The target is a Cupin type-2 domain-containing protein from Pseudomonadota: MTKVKDTASLIGDTFNPFPEPYKSILGDSECKGLGDLFGLTQFGVNLEILEPNAQSALRHWHTKSDEFLYLLEGELCLIMDGGEQVMKRGMCVGFPGGVENGHHLVNRSDKQAKFIVIGSRVAGDKAHYPDDDFKWVEASSGNWVACRKDGTRY

The starting binder is a nanobody, numbered sequentially along its chain: QVQLVESGGGLVQAGGSLRLSCAASERSFSRYSFGWFRQAPGKEREFVAAIRLMDDDTDYADSVKGRFTISRDNNKNTISLQMNSLKPEDTAVYYCAAARRGGYLQLPEEYEHWGQGTQVTVSS

Predicted starting complex, target first:
Amino acid sequence: MTKVKDTASLIGDTFNPFPEPYKSILGDSECKGLGDLFGLTQFGVNLEILEPNAQSALRHWHTKSDEFLYLLEGELCLIMDGGEQVMKRGMCVGFPGGVENGHHLVNRSDKQAKFIVIGSRVAGDKAHYPDDDFKWVEASSGNWVACRKDGTRY
Amino acid sequence: QVQLVESGGGLVQAGGSLRLSCAASERSFSRYSFGWFRQAPGKEREFVAAIRLMDDDTDYADSVKGRFTISRDNNKNTISLQMNSLKPEDTAVYYCAAARRGGYLQLPEEYEHWGQGTQVTVSS
Repeated sequence: MTKVKDTASLIGDTFNPFPEPYKSILGDSECKGLGDLFGLTQFGVNLEILEPNAQSALRHWHTKSDEFLYLLEGELCLIMDGGEQVMKRGMCVGFPGGVENGHHLVNRSDKQAKFIVIGSRVAGDKAHYPDDDFKWVEASSGNWVACRKDGTRY
Repeated sequence: QVQLVESGGGLVQAGGSLRLSCAASERSFSRYSFGWFRQAPGKEREFVAAIRLMDDDTDYADSVKGRFTISRDNNKNTISLQMNSLKPEDTAVYYCAAARRGGYLQLPEEYEHWGQGTQVTVSS
């Protein structure tokens, strides 16, 4: 029987897979893979917890996957091509796949912030990082490898 | 790439105990559910126990419930199966497996990574 879960009691992942210098820039965060917990396959649902000065990701956009963000707690600065907006509890935003609007959240406050991110899983999707010499490359093993845009590994 | 290595198998008399261990080479250990399966000669691989990602919720086959306990240690990246009150019917090769999701963990097809197995033999 499917059980309801209290997200506060779940143990998330604090591992940061990015190489330096990005690991230091991204700061400290915790991710709870709520979609994976229930075996959902068609989209990701993640509870993200950002410490002060942490970032949700390097600024990016997706070629195919939709992304939706909903603020639960604290305050985060949404940075996009067109500028910045502050997001607080109850605020949301969506980014359709294929729209070249690089975005991410930055915690510029002195308190922890939390949000839900939902992303569709579309075959052939790629993330582009407008500010960084960075891309993910899928290896034959199925693992993703951090590379510079010329293909050399970090 | 997750690699799983089981240990702790061996020969034990009926009524005895063994503790199986499974070491995982994975940096995002908390993102995985783990299962133990077993296979006796001439039989299909069967579910024994599972532990879910993030909340350590567990599930057991009816044949082992109350006798076996699955646990994991996120600090040491290990999964254990404490097996008590062992019976000759528990004789099998025991496999550790890992899944990236918490779906139907009783089903072997939910698991992407498998260990090589460790033999448990229970004498009467």

Every structure and binding outcome here is a prediction, with no experimental measurement behind it.

The first mutant is S28->D/L53->S/D55->P/G103->P. Binder S28 hydrogen-bonds to target D13, L53 rests against target D36 and L37, D55 pairs with target K5, and G103 grazes target G39. Compared with the starting design, our incumbent, this binder shows a large loss of predicted affinity. No reliable pose emerges, plausibly because a salt bridge and nonpolar packing go together.

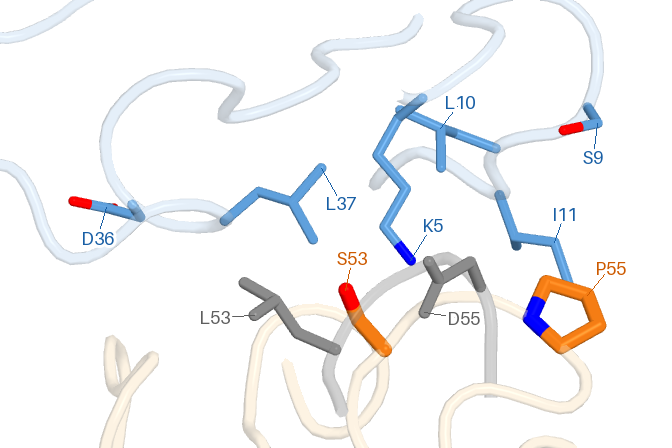
D55->P/L53->S is overlaid on the incumbent's pose, with old side chains gray, new ones orange, and target residues including K5, D36 and L37 blue. These views use one predicted model apiece and draw its polar contacts as dashes; the text counts only contacts that most of the models share.

Next comes R27->S/S28->N/L53->Y/G103->N, which revisits three of those positions and replaces binder R27, a neighbor of target F15. The change sharply decreases predicted affinity. The binder cannot be placed with confidence, and no single edit can be blamed.

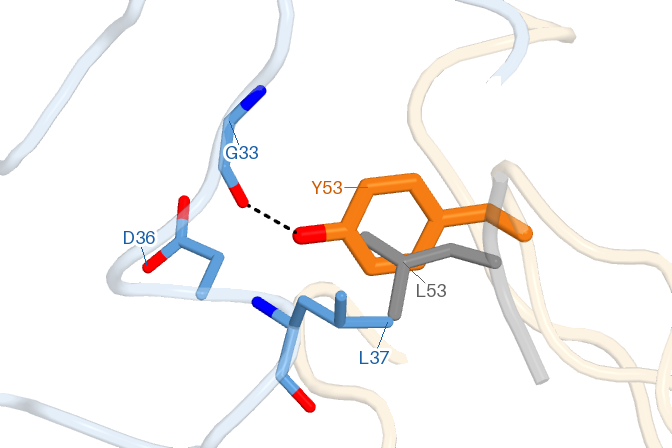
L53->Y is shown beside target G33, D36 and L37.

In S30->R/L53->F/M54->Y/G102->I, binder S30, M54 and G102 start out hydrogen-bonded to the target backbone at G12, I11 and D36, respectively. M54 also nestles among target L10, I11, K32, G33 and L37. According to the prediction, these edits make the binder far worse at holding the target. Its position is uncertain; the bulkier side chains may prevent a close approach.

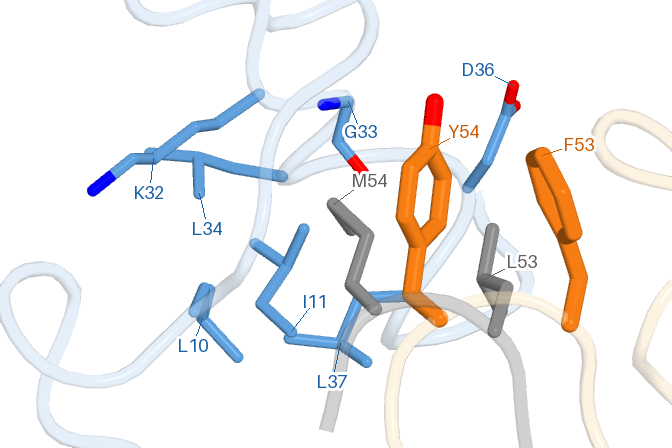
M54->Y/L53->F is shown with target L10, I11, D36 and L37.

R52->I/L53->R/D56->G/G103->P alters binder L53 and G103 again, along with R52 and D56, which have no consistent partner. The predicted verdict on binding is much worsened. There is no trustworthy pose, though a charged arginine may be a poor substitute for leucine against target L37.

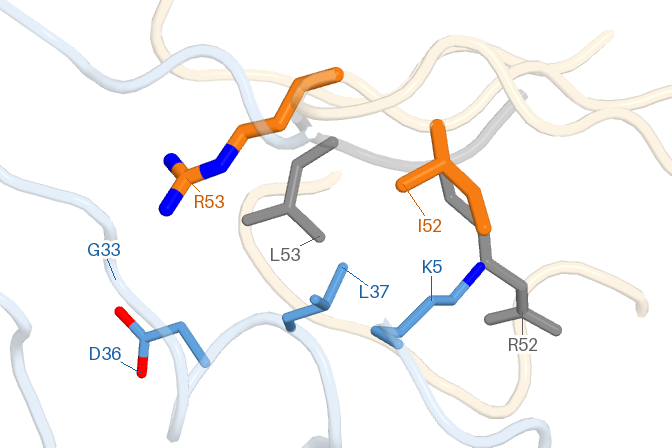
L53->R/R52->I appears with target K5, D36 and L37.

D57->W/G103->K replaces the binder aspartate that pairs with target K3 and K5, and the glycine near target G39. The bottom line is far poorer predicted binding. No dependable complex forms in the model. Removing an acid and adding a base probably suits this lysine-bearing surface badly.

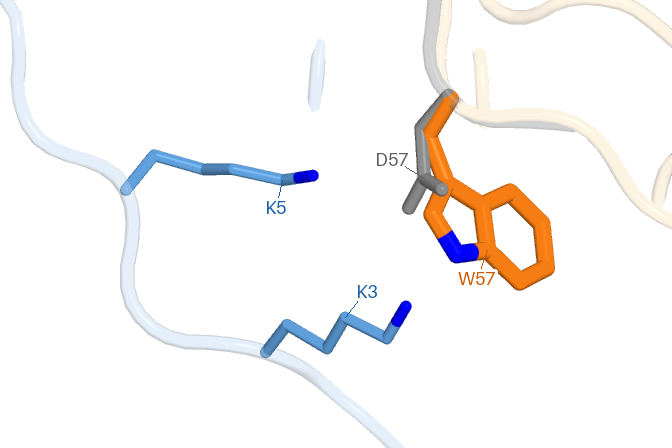
D57->W is overlaid on the incumbent's pose near target K3 and K5.

M54->I/D55->N/R100->K/R101->S changes the binder's nestled methionine and the acid beside it, plus R100, which brushes target D36, and R101, which lies against target D36, G39 and T41. If these edits are introduced, the predicted result is severe impairment. The pose is unresolved; lost methionine packing and a lost charge pair with target K5 are both candidate causes.

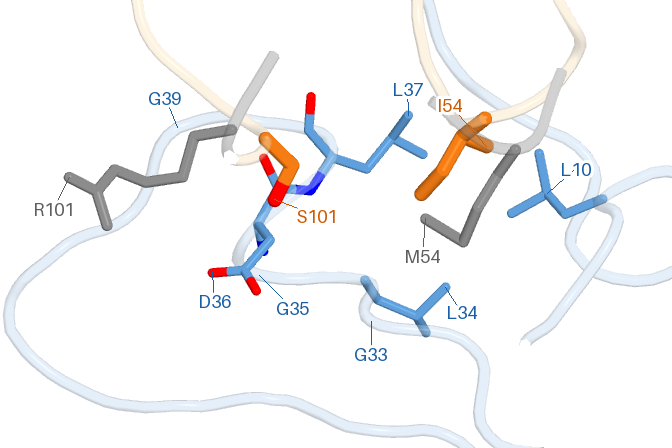
M54->I/R101->S is overlaid on the incumbent's pose near target L10, D36, L37 and G39.

S30->N/L53->M edits the binder serine bonded to target G12 and the leucine against target D36 and L37. Compared with the incumbent, this mutant shows a gain in predicted affinity, and both edits carry forward. Binder N30 keeps the hydrogen bond and adds packing against target I11, which M53 only skims. Elsewhere, binder R31 gains contact with target C31, and Q1 a hydrogen bond to target N143. Asparagine's extra reach may help, but the two edits are not tested separately.

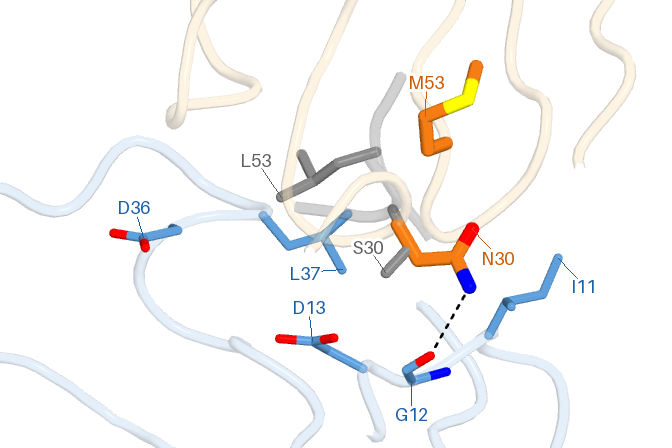
S30->N/L53->M is shown with target I11, G12, D36 and L37.

R101->K/G102->V follows. Binder R101 touches target G39 and T41, close to the like charge of target R121, while G102 bonds backbone to backbone with target D36. The change greatly decreases predicted affinity. No clear pose remains, perhaps because valine cannot adopt the backbone shape that glycine allows.

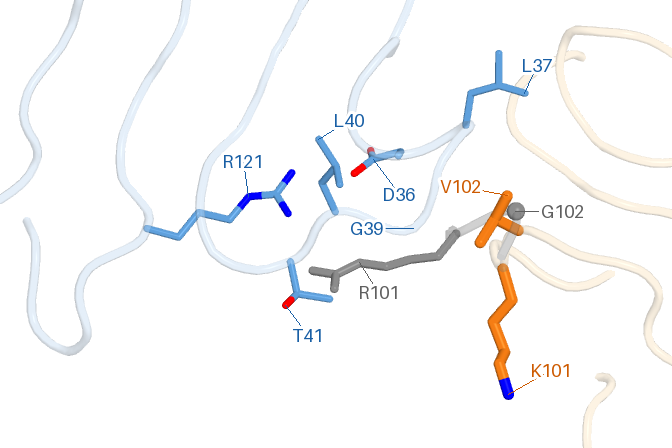
R101->K/G102->V appears with target D36, G39, T41 and R121.

R31->D/M54->I/R100->H/R101->S revisits binder M54 and R101 and replaces R31 and R100, which form salt bridges with target D13 and D36, respectively. The prediction makes this binder much worse at holding the target. Its placement is unreliable, and an acid facing target D13 would likely turn attraction into repulsion.

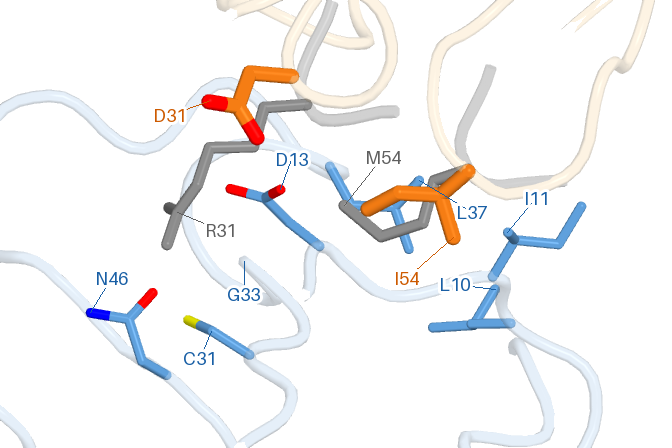
M54->I/R31->D is overlaid on the incumbent's pose near target L10, I11, D13 and C31.

In R52->I/Q106->E, the outgoing binder R52 now touches target L37 and bonds to its backbone, but sits near positively charged target K5. Binder Q106 has no regular partner. The predicted verdict is improved binding, and this mutant becomes the incumbent. Binder I52 still meets target L37 and E106 makes no lasting contact, while the recent gains at binder Q1 and R31 drop out. Relief of repulsion from target K5 is a plausible reason, although R52->I also belonged to an earlier losing combination.

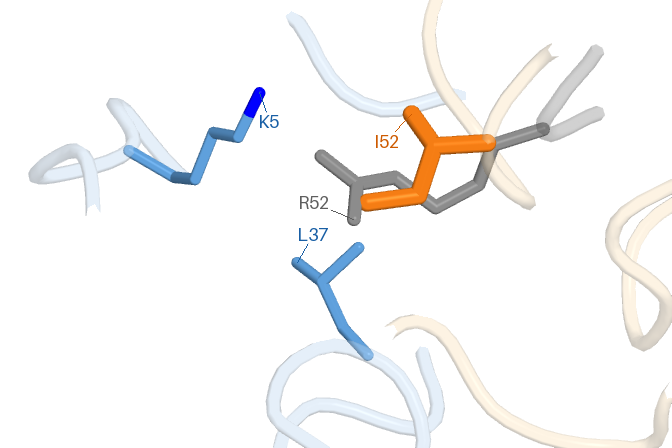
R52->I is shown beside target K5 and L37.

D55->E/G103->P/Y104->R/P108->E starts from binder D55 contacting target K5 and L10, G103 grazing target L37, and Y104 and P108 lacking stable contacts. The bottom line is better predicted binding, so all four edits are kept. Binder E55 retains the salt bridge and also lies along target K5, P103 settles against target F38 and G39, and R104 and E108 stay unengaged. Binder N30 meets target I11 and R100 pairs with target D36, while I52 and R101 lose packing. The longer acid and rigid proline may improve the fit, though this proline did not rescue earlier mutants.

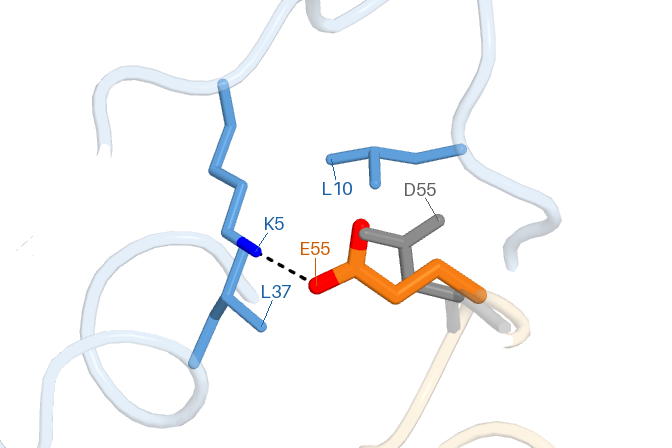
D55->E is shown with target K5, L10 and L37.

N30->D/R31->E/R100->G/R101->Y replaces the binder asparagine at target I11 and G12, the arginines paired with target D13 and D36, and R101, now only brushing target D36. With these edits introduced, the expected result is greatly impaired binding. No convincing pose is found, probably because the salt bridges vanish and new acids face target D13.

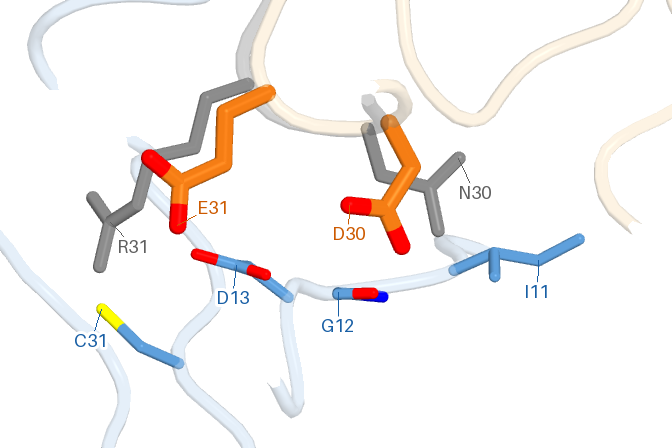
N30->D/R31->E is overlaid on the incumbent's pose near target I11, G12, D13 and C31.

S28->F/N30->R/R31->T/G102->R changes the binder's polar partners for target G12 and D13, along with the glycine bonded to target D36. Against the incumbent, it shows a large loss of predicted affinity. The new contacts cannot be read reliably, but disrupted bonding around target D13 is a reasonable suspect.

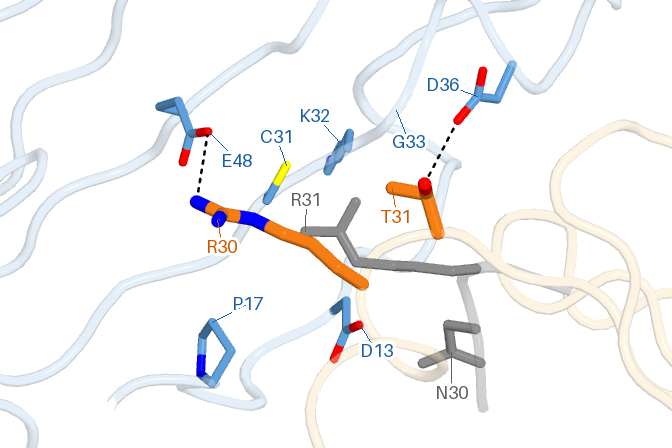
R31->T/N30->R appears with target D13, C31, K32 and D36.

R27->K/S28->L edits the binder arginine against target F15 and the serine hydrogen-bonded to target D13. The change strongly decreases predicted affinity. Binder K27 still touches target F15, and L28 lies against target D13 and F15. Leucine's side chain cannot hydrogen-bond, so the likely cost is covering a charged group while taking away its partner, though the lysine may contribute.

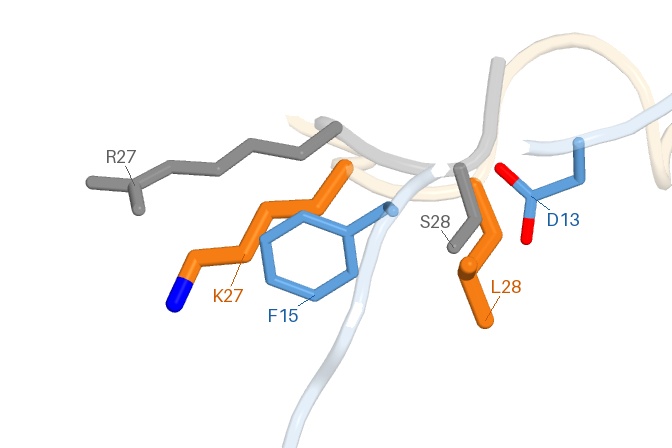
R27->K/S28->L is shown beside target D13 and F15.

D57->W/G102->H replaces a binder acid paired with target K5 and the glycine bonded to target D36. According to the prediction, the binder becomes far worse at holding the target. Binder W57 finds no stable partner, and H102 touches target L37 without the backbone bond. Binder S28 loses its bond to target D13, while R31 picks up target D36 and N46, suggesting that the whole interface shifts.

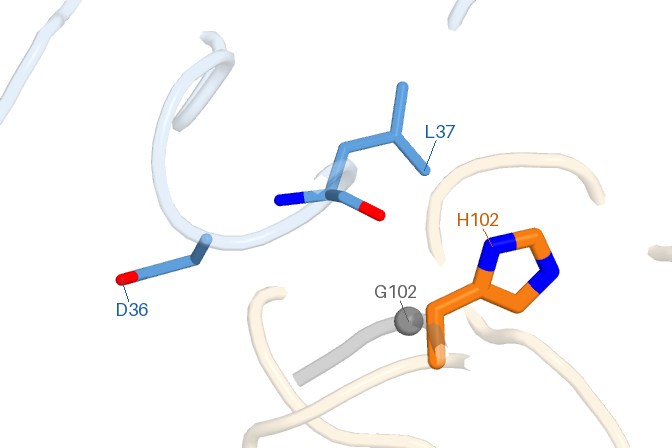
G102->H is shown beside target D36 and L37.

N30->V/M54->I changes the binder asparagine bonded to target G12 and the methionine among target L10, I11, K32, G33 and L37. The predicted verdict is much worsened binding. Binder V30 touches target I11 and D13 but lacks the hydrogen bond. Binder I54 keeps its backbone bond yet packs only against target L10, and M53's packing and D57's salt bridge disappear. These branched side chains probably cannot replace asparagine's polarity and methionine's flexible reach.

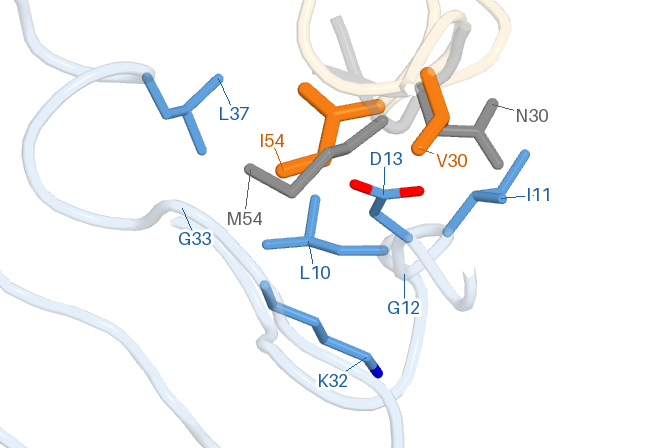
M54->I/N30->V appears with target L10, I11, G12, D13 and L37.

In I52->A/M53->L/R101->L/G102->D, the outgoing binder I52 and R101 make only glancing contacts, M53 rests on target D36 and L37, and G102 bonds to target D36. The bottom line is far poorer predicted binding. The pose is uncertain; an aspartate in place of glycine might both strain the loop and repel target D36.

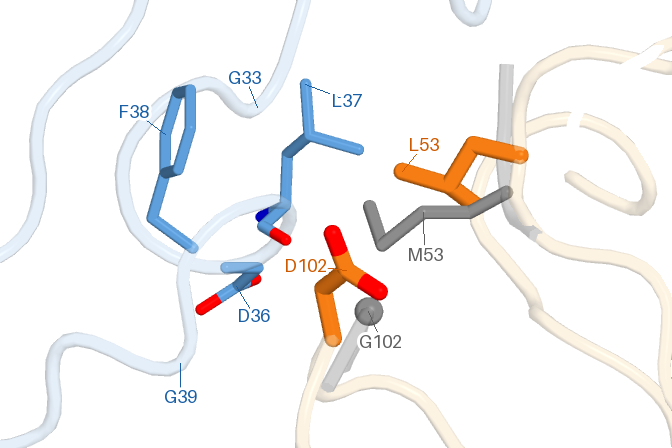
M53->L/G102->D is overlaid on the incumbent's pose near target D36, L37, F38 and G39.

The best design overall carries S30->N/R52->I/L53->M/D55->E/G103->P/Y104->R/Q106->E/P108->E and is predicted to bind far better than the start, with a confidently modelled interface. Its sequence is: QVQLVESGGGLVQAGGSLRLSCAASERSFNRYSFGWFRQAPGKEREFVAAIIMMEDDTDYADSVKGRFTISRDNNKNTISLQMNSLKPEDTAVYYCAAARRGPRLELEEEYEHWGQGTQVTVSS

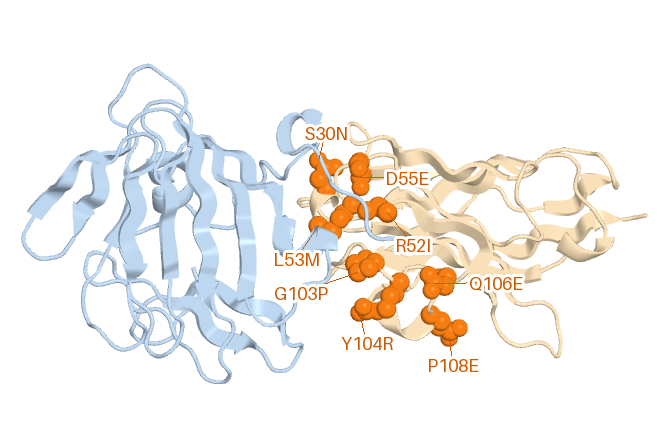
The final complex shows the target in pale blue, the binder in pale orange, and side chains that differ from the start as orange spheres.

The predictions favor a binder with polar residues in CDR1: S28 and N30 to hydrogen-bond with target D13 and G12, and positive R31 to pair with target D13, with R27 lying against target F15. In CDR2 they favor flexible nonpolar side chains, with M53 against target D36 and L37 and M54 reaching among target L10, I11 and L37, followed by acids at 55 and 57 for target K5. In CDR3 they favor R100 to pair with target D36, glycine at 102 for the backbone bond, and proline at 103 against target F38 and G39.

They disfavor acids facing target D13 or D36, nonpolar replacements at binder 28 and 30, branched or aromatic residues at binder 54, loss of the acids near target K5, and larger residues at binder 102. Because every mutant combines edits, these preferences are inferences from groups of changes.